Engineer: The target is a GST N-terminal domain-containing protein from a Betaproteobacteria bacterium.

Target sequence: MIDLYYWTTPNGHKITIFLEEVELPYTIKPVNISKGEQFSAKFLAISPNGRIPAIVDRGRRGDPISVFESGAILQYLAHKTGKLLPADLRGHTEVMQWLFWQVGGLGPMLGQNHHFSQYAPEKIPYAIDRYVRETERLYSVREASKAVLFGQGRTPGTVVSPQPTSSM

Starting 79-residue minibinder: DHLVRRVRRLSPDEASRLLDAILTYVQRLASRIEGPSSDLYEAIRAEFRGLYQAFVEAGHPDGRDYIARLDAFIDRLLQ

This is the structural model for those sequences.
Amino acid sequence: MIDLYYWTTPNGHKITIFLEEVELPYTIKPVNISKGEQFSAKFLAISPNGRIPAIVDRGRRGDPISVFESGAILQYLAHKTGKLLPADLRGHTEVMQWLFWQVGGLGPMLGQNHHFSQYAPEKIPYAIDRYVRETERLYSVREASKAVLFGQGRTPGTVVSPQPTSSM
Amino acid sequence: DHLVRRVRRLSPDEASRLLDAILTYVQRLASRIEGPSSDLYEAIRAEFRGLYQAFVEAGHPDGRDYIARLDAFIDRLLQ
């Protein structure tokens, strides 16, 4: 049984959408990040970076495993199920490059856009413009890669993606 | 703005399927939540109301029906 420590955020949705797609049973343990619950000692023992999502997989074999970082969680679940991550080196690598692209680029830039446009104590036009431009560049890279894959006759595989069925 | 532009490219059939898939996903998500969690249910409501409103703004007015269905579902969970 998988316990998912969760709040409804884009990073959280990556995990819930993956779990629903592969049809794994799981239980959501809410961690209200608006109230600072992500910094409790109990949660920090599972996710030392103080961020959701995180999982604990209790498994039938006894020893639980905890995993934090959404990219690591997705890799763990893909290996556990044998789904959505190709086993061959070429396919596996192609998924990994886009996963790292998302977790290292698009995700953090969207987070910075959200912070500086909505929560920052003052609007800083240079910072807002910089993060908006980088976000737009990242989206255009993704669209261009789709066009190349379709032009090569490839169908985009079912991959771990930041674009769930509940959004674009 | 970016979301509305992407949703505007959807055909009416694609939009209809996504509107339904979104509600199904919300229902599945809610079924996984352990114990009472009104804070999380309200956060889910706010997020997905906004998503359905983006469909309406993009020219898919059925999104209004889905907002009503979302609200009814969340209200039942909070009883």
């Amino acid at each position: 049984m998988i316990d998912l420590y969760y709040w409804t955020t884009p990073n959280g949705h990556k995990i819930t959408i993956f779990l629903e797609e592969v049809e794994l049973p799981y239980t959501i343990k809410p961690v209200n990040i608006s109230k600072g619950e992500q910094f409790s000692a109990k949660f920090l023992a599972i996710s030392p970076n103080g961020r959701i999502p995180a999982i604990v997989d209790r498994g039938r074999r006894g020893d639980p495993i905890s995993v934090f970082e959404s990219g690591a969680i997705l890799q763990y679940l893909a290996h556990k199920t044998g789904k959505l991550l190709p086993a061959d080196l070429r396919g596996h690598t192609e998924v990994m490059q886009w996963l790292f692209w998302q977790v290292g680029g698009l995700g953090p830039m969207l987070g910075q856009n959200h912070h500086f446009s909505q929560y920052a104590p003052e609007k800083i036009p240079y910072a807002i413009d910089r993060y908006v431009r980088e976000t737009e560049r990242l989206y255009s890279v993704r669209e261009a890669s789709k066009a190349v894959l379709f032009g090569q006759g490839r169908t985009p595989g079912t991959v771990v993606s930041p674009q769930p069925t509940s959004s674009m | 703005d970016h979301l509305v532009r992407r949703v505007r490219r959807l055909s009416p059939d694609e939009a209809s399927r996504l509107l339904d898939a979104i509600l199904t996903y919300v229902q599945r998500l809610a079924s996984r939540i352990e114990g009472p969690s009104s804070d999380l249910y309200e956060a889910i409501r706010a997020e997905f109301r906004g998503l359905y409103q983006a469909f309406v703004e993009a020219g898919h007015p059925d999104g209004r029906d889905y907002i009503a269905r979302l609200d009814a579902f969340i209200d039942r969970l909070l009883q």

How does it sit?

Analyst: All structures and outcomes here are computed predictions, not laboratory measurements. On binder helix 2, Tyr25 hydrogen-bonds to target His13 and Thr16, while Arg32 forms a salt bridge with target Glu20. Binder Arg32 and Glu34 make backbone hydrogen bonds to the target strand at Ile28. On helix 3, Asp39 pairs with target Asn32 and Lys35; Leu40, Ala43 and Ile44 cover the target's Trp7–Thr8 loop; and Glu47 and Phe48 meet target His13.

Engineer: Each mutation goes into the template, the best binder so far. Leu3, in helix 1, has no steady target contact. Does L3F leave binding intact?

Analyst: Yes, predicted binding is essentially untouched. The pose shifts, but the larger ring finds no lasting partner either.

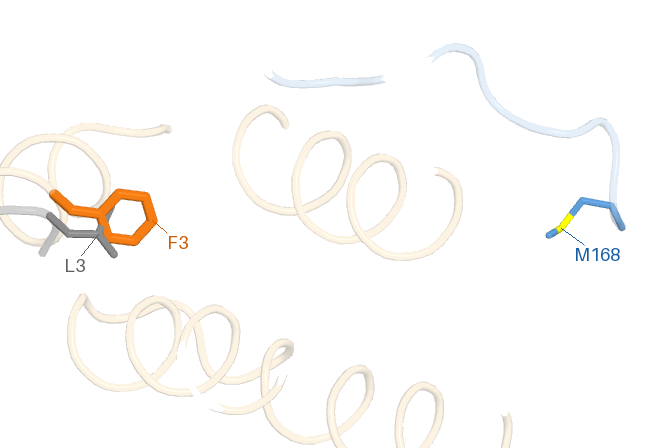
L3F near target Met168, with the old side chain gray, the new one orange and target residues blue. The close-ups each come from a single predicted structure, whose polar contacts are dashed; the text follows the consensus of the predictions, so the two can differ.

Engineer: Binder His2 and Leu3 make no stable contacts, while Leu29 in helix 2 rests against target Tyr6, Thr16 and Ile28. Do H2V, L3M and L29N together strengthen, weaken or preserve binding?

Analyst: They preserve it, by this estimate. In a shifted pose, Val2 meets target Thr135 and Tyr139, Met3 stays free, and Asn29 hydrogen-bonds to target Tyr6. Binder Arg5 also pairs with target Glu136. These gains may offset the lost hydrophobic contact.

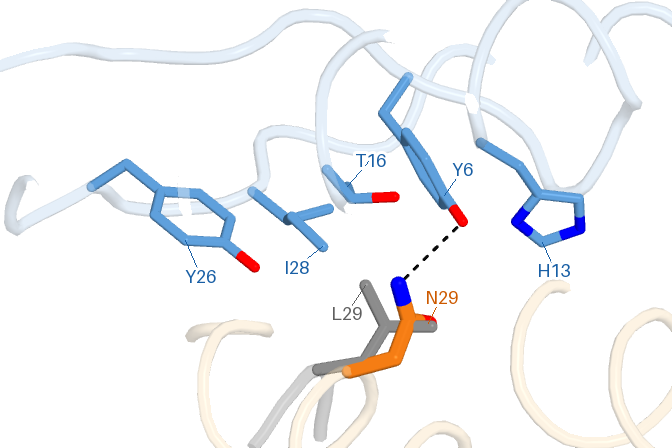
L29N with target Tyr6, Thr16 and Ile28.

Engineer: Ile22, in helix 2, has no consistent contact. Does I22R leave affinity intact?

Analyst: Predicted affinity actually increases, and this variant becomes the template. Arg22 only grazes target Pro162 and Met168, and binder Leu29 loses target Tyr6 and Ile28. A long polar side chain may suit this edge, but the contacts don't explain the gain.

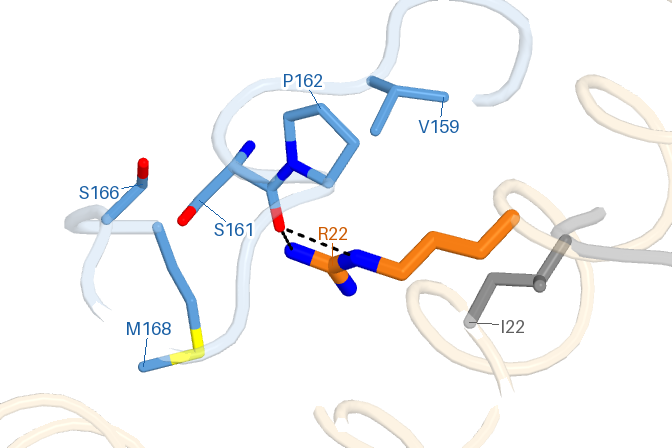
I22R with target Pro162 and Met168.

Engineer: Binder His2 now touches target Glu136, Arg6 lies against target Tyr139, and Leu18 has no partner. After H2F, R6L and L18A, does the binder attach better?

Analyst: No, about as before in the prediction. Phe2 meets target Thr135, Leu6 meets target Val160, and Ala18 stays free. Helix 1 seems to trade partners cheaply.

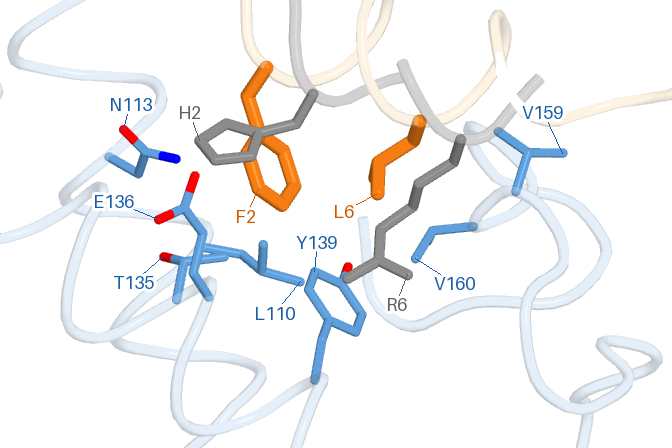
R6L and H2F with target Thr135, Glu136, Tyr139 and Val160.

Engineer: Take H2F, V7M and I33Y. His2 touches target Glu136, Val7 nothing steadily, and Ile33, in the loop after helix 2, target Ile28. Is this a worse binder than the template?

Analyst: Yes, it is predicted to bind far worse. Phe2 reaches target Glu136 and Tyr139, Met7 stays free, and Tyr33 spans target Ile28 and Pro30. Binder Tyr25 and Leu29 gain contacts, but Glu34 loses target Thr27 and Leu40 loses target Thr8. The bulky tyrosine may disturb the loop's seating, though it isn't tested alone.

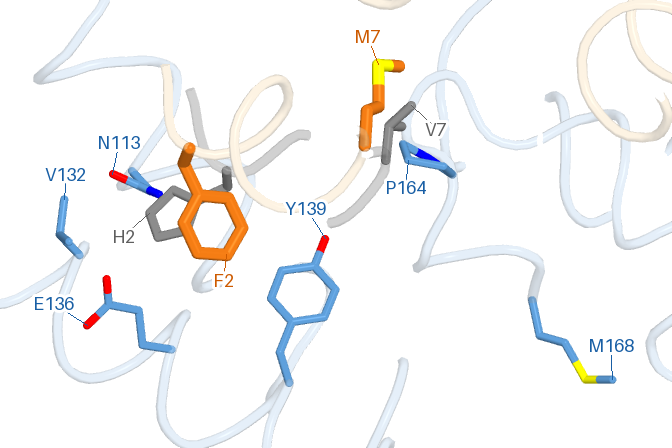
H2F and V7M with target Glu136, Tyr139 and Met168.

Engineer: Binder Arg22 brushes target Pro162 and Met168, Leu51 in helix 3 brushes target Pro162 and Gln163, and Asp65 in helix 4 has no partner. Do R22L, L51R and D65E leave binding intact?

Analyst: Yes, modelled binding is about the same. Leu22 skims target Val159 and Val160, Arg51 skims target His13, and Glu65 stays free. Binder Arg6 comes near the like-charged target Lys146. Arginine at 22 therefore looks replaceable, at least in this combination.

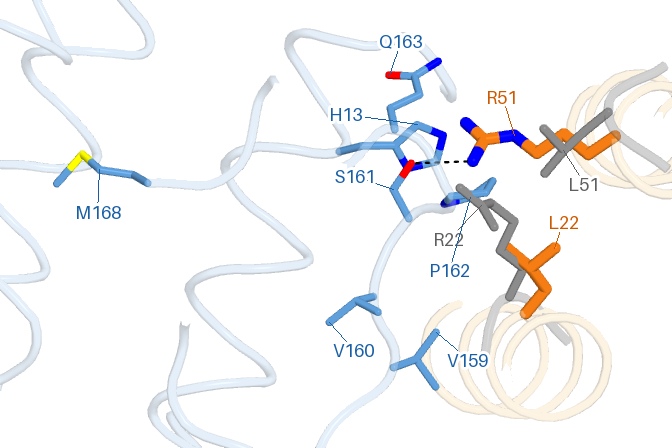
R22L and L51R with target His13, Val159, Val160 and Pro162.

Engineer: Binder Tyr25 bonds to target His13 and Thr16 and leans on Ile17. Leu29 touches target Thr16. Glu47 bonds to target Thr8 and His13 and touches Gln163. What is your estimate for Y25R, L29F and E47S?

Analyst: They weaken predicted binding greatly. The pose shifts, Arg25 keeps only target Ile17, and Phe29 moves to target Tyr6 and Ile28. Short Ser47 scarcely reaches target Thr8 and Met168, and binder Phe48 leaves His13. Dismantling the hydrogen bonds around target His13 probably outweighs a new one from binder Arg6 to target Tyr139, though no single mutation can be blamed.

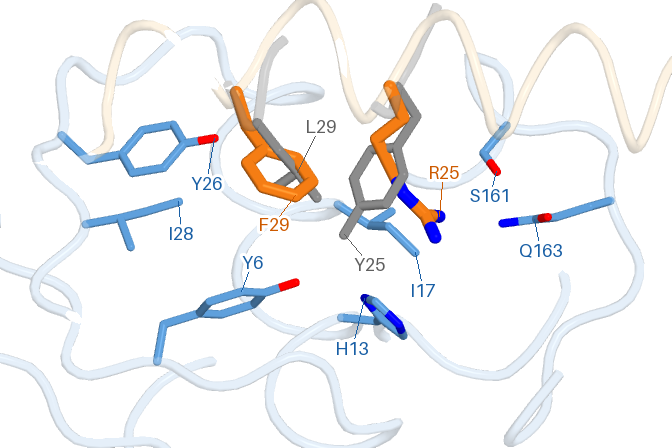
Y25R and L29F with target Tyr6, His13, Ile17 and Ile28.

Engineer: Does H2F alone, replacing the histidine against target Glu136, leave affinity intact?

Analyst: Yes, computed affinity is intact, although Phe2 holds no steady contact. That points to V7M, I33Y or the combination for the earlier drop with those mutations.

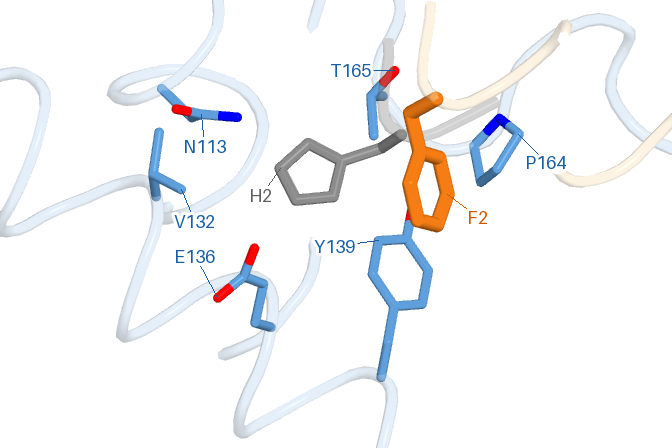
H2F with target Glu136 and Tyr139.

Engineer: And H2P, replacing that same histidine beside target Glu136? Does it attach better?

Analyst: No, it is expected to attach about as before. Pro2 loses the contact, which appears dispensable, and proline is generally tolerated at the start of a helix.

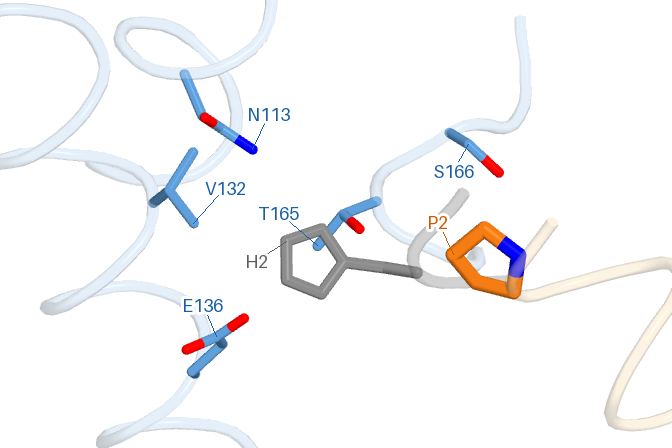
H2P with target Val132 and Glu136.

Engineer: Next are L18A, L29I and L51R. Leu18 has no partner, Leu29 touches target Thr16, and Leu51 grazes target Pro162 and Gln163. Is this variant worse than the template?

Analyst: No, it is predicted to bind better, and all three mutations join the template. The pose shifts, with Ala18 still free, Ile29 still on target Thr16, and Arg51 just reaching target His13 and Thr165. L18A and L51R each appear in earlier neutral variants, so branched Ile29 may help seat helix 2, but nothing isolates it.

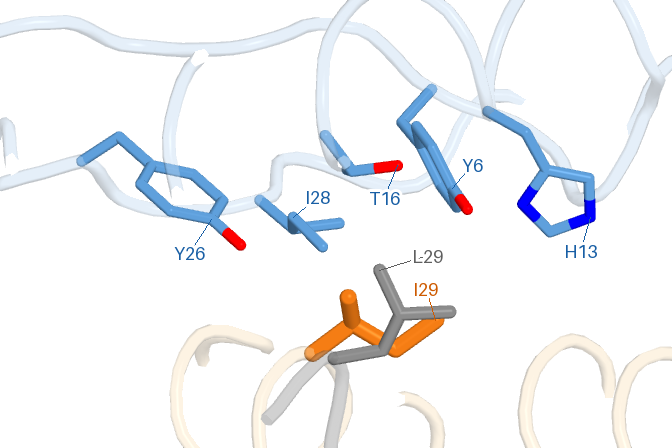
L29I with target Tyr6, Thr16 and Ile28.

Engineer: Ser37, in the binder's loop, lightly touches target Pro30. Does S37G leave binding intact?

Analyst: Yes, predicted binding is essentially unchanged. Gly37 loses that touch and the pose shifts, so the serine probably contributes little.

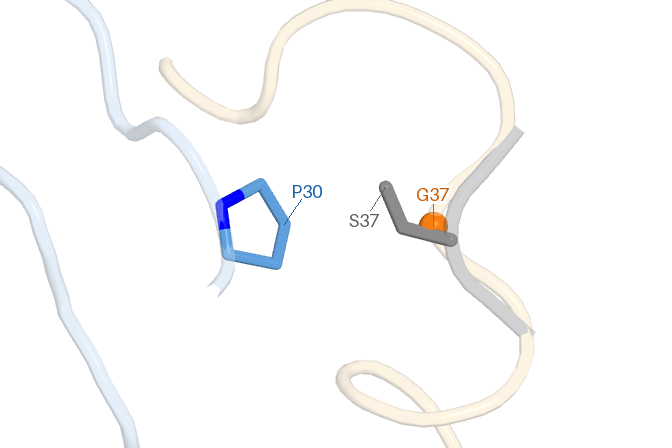
S37G with target Pro30.

Engineer: Binder His2 now rests on target Tyr139, Leu3 grazes target Ser166, and Tyr25 still holds target His13, Thr16 and Ile17. Do H2I, L3H and Y25L strengthen, weaken or preserve binding?

Analyst: They weaken it, by this estimate. In a shifted pose, Ile2 meets target Glu136 and Tyr139, His3 is free, and binder Arg6 and Ile29 gain contacts. Leu25 retains only target Ile17. Leucine has no hydroxyl to make tyrosine's hydrogen bonds, which is the likeliest cause, given how tolerant positions 2 and 3 have been.

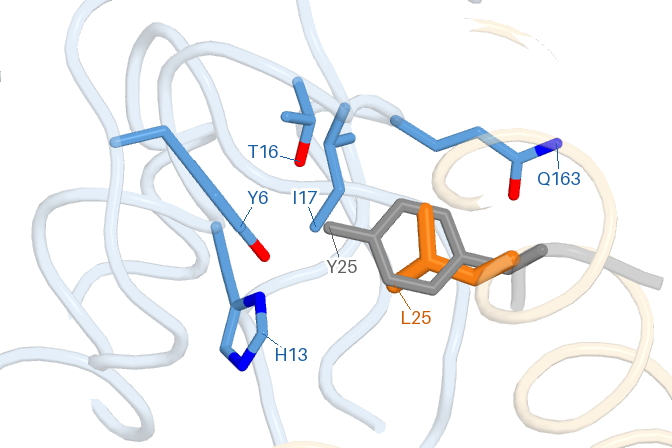
Y25L with target His13, Thr16 and Ile17.

Engineer: Now H2E, L3M and A21V. His2 touches target Tyr139, Leu3 skims target Ser166, and Ala21 in helix 2 has no partner. Is affinity intact?

Analyst: No, predicted affinity drops. Glu2 loses target Tyr139, Met3 meets target Met168, and Val21 stays free. Valine favors helices less than alanine does and may strain helix 2, but the contacts give no clear cause.

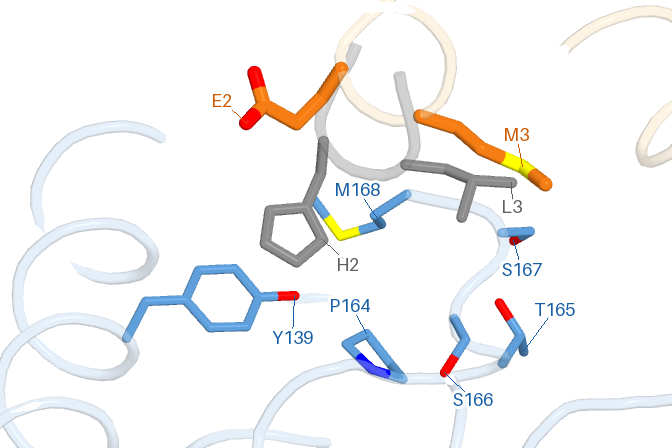
H2E and L3M with target Tyr139, Ser166 and Met168.

Engineer: Binder Arg28 and Arg32 both form salt bridges with target Glu20. Arg32 also lies along target Tyr26 and Ile28, and Phe48 sits against target His13. After R28K, R32I and F48W, does it attach better?

Analyst: No, it attaches far less well in the prediction. Lys28 keeps its salt bridge, while Ile32 loses that pairing but keeps its other contacts. Trp48 only skims target Thr8 and His13, and binder Ile29 and Ile33 gain contacts. The lost charge, a poorly fitting larger ring, or both could be responsible.

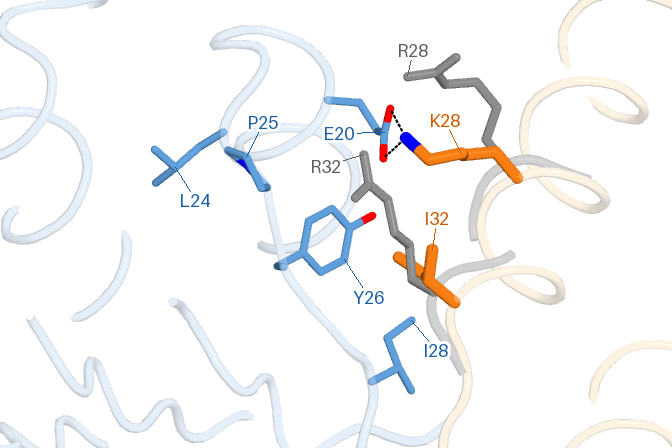
R32I and R28K with target Glu20, Tyr26 and Ile28.

Engineer: Binder Arg51 grazes target His13 and Thr165. Does R51K make a worse binder?

Analyst: No, it is predicted to bind about the same. Lys51 just brushes target Ser166, and either positive side chain seems acceptable at this edge.

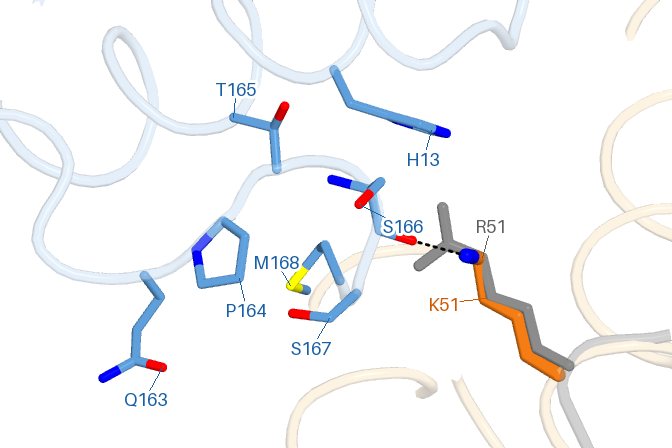
R51K with target His13, Thr165 and Ser166.

Engineer: Does R32K alone leave binding intact, given the arginine's contacts with target Glu20, Tyr26 and Ile28?

Analyst: Yes, modelled binding is essentially untouched. Lys32 loses the salt bridge but keeps the backbone bond and still lies along target Tyr26 and Ile28. So that bridge looks dispensable here, and losing it is unlikely by itself to explain the drop in the variant carrying R32I.

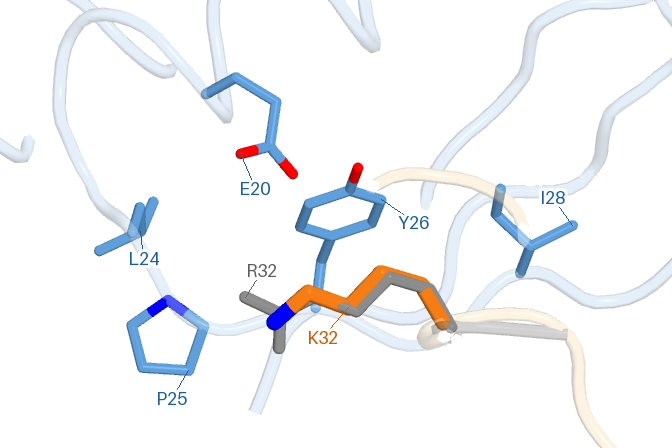
R32K with target Glu20, Tyr26 and Ile28.

Engineer: In the binder's loop, Glu34 touches target Thr27, forms a salt bridge with Lys29 and bonds to Ile28 through its backbone. What is your estimate for E34R?

Analyst: It preserves binding, by this estimate. Reversing the charge removes the bridge, but Arg34 keeps the other two contacts. The backbone probably matters more than the charge.

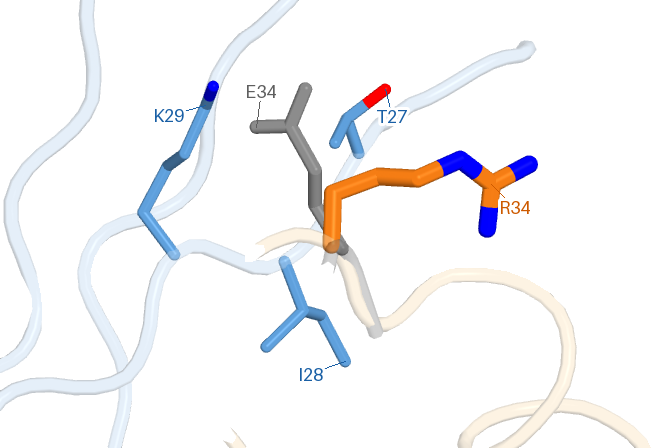
E34R with target Thr27, Ile28 and Lys29.

Engineer: Which design is best overall?

Analyst: The template carrying L18A, I22R, L29I and L51R. It is predicted to bind far better than the start, with a confidently modelled interface.

Final sequence: DHLVRRVRRLSPDEASRALDARLTYVQRIASRIEGPSSDLYEAIRAEFRGRYQAFVEAGHPDGRDYIARLDAFIDRLLQ

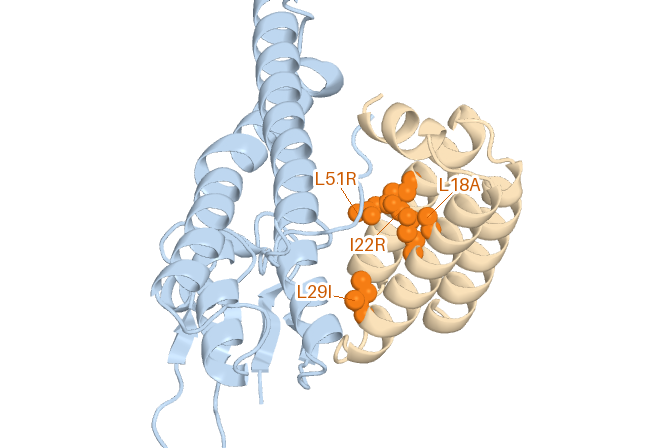
The final complex, with the target pale blue, the binder pale orange and side chains that differ from the start as orange spheres.

Engineer: What does this target want from a binder?

Analyst: The predictions favor surrounding target His13 with binder Tyr25, Glu47 and Phe48: a hydrogen-bonding aromatic, a carboxylate long enough to bridge to target Thr8, and a moderately sized ring. They favor backbone bonds from positions 32 and 34 to target Ile28, with aliphatic Ile29 and Ile33 nearby and a positive residue at 28 facing target Glu20. Helix 3 keeps Asp39 by target Asn32 and Lys35 and hydrophobic side chains over target Trp7 and Thr8, though these go untested.

The salt bridges at 32 and 34 each look expendable. Helix 1 is mostly tolerant, and arginines suit the edge positions 22 and 51 without looking essential. Avoid stripping the hydrogen bonds to target His13, and be wary of added bulk at 21, 33 or 48, remembering that these warnings all come from combined mutations.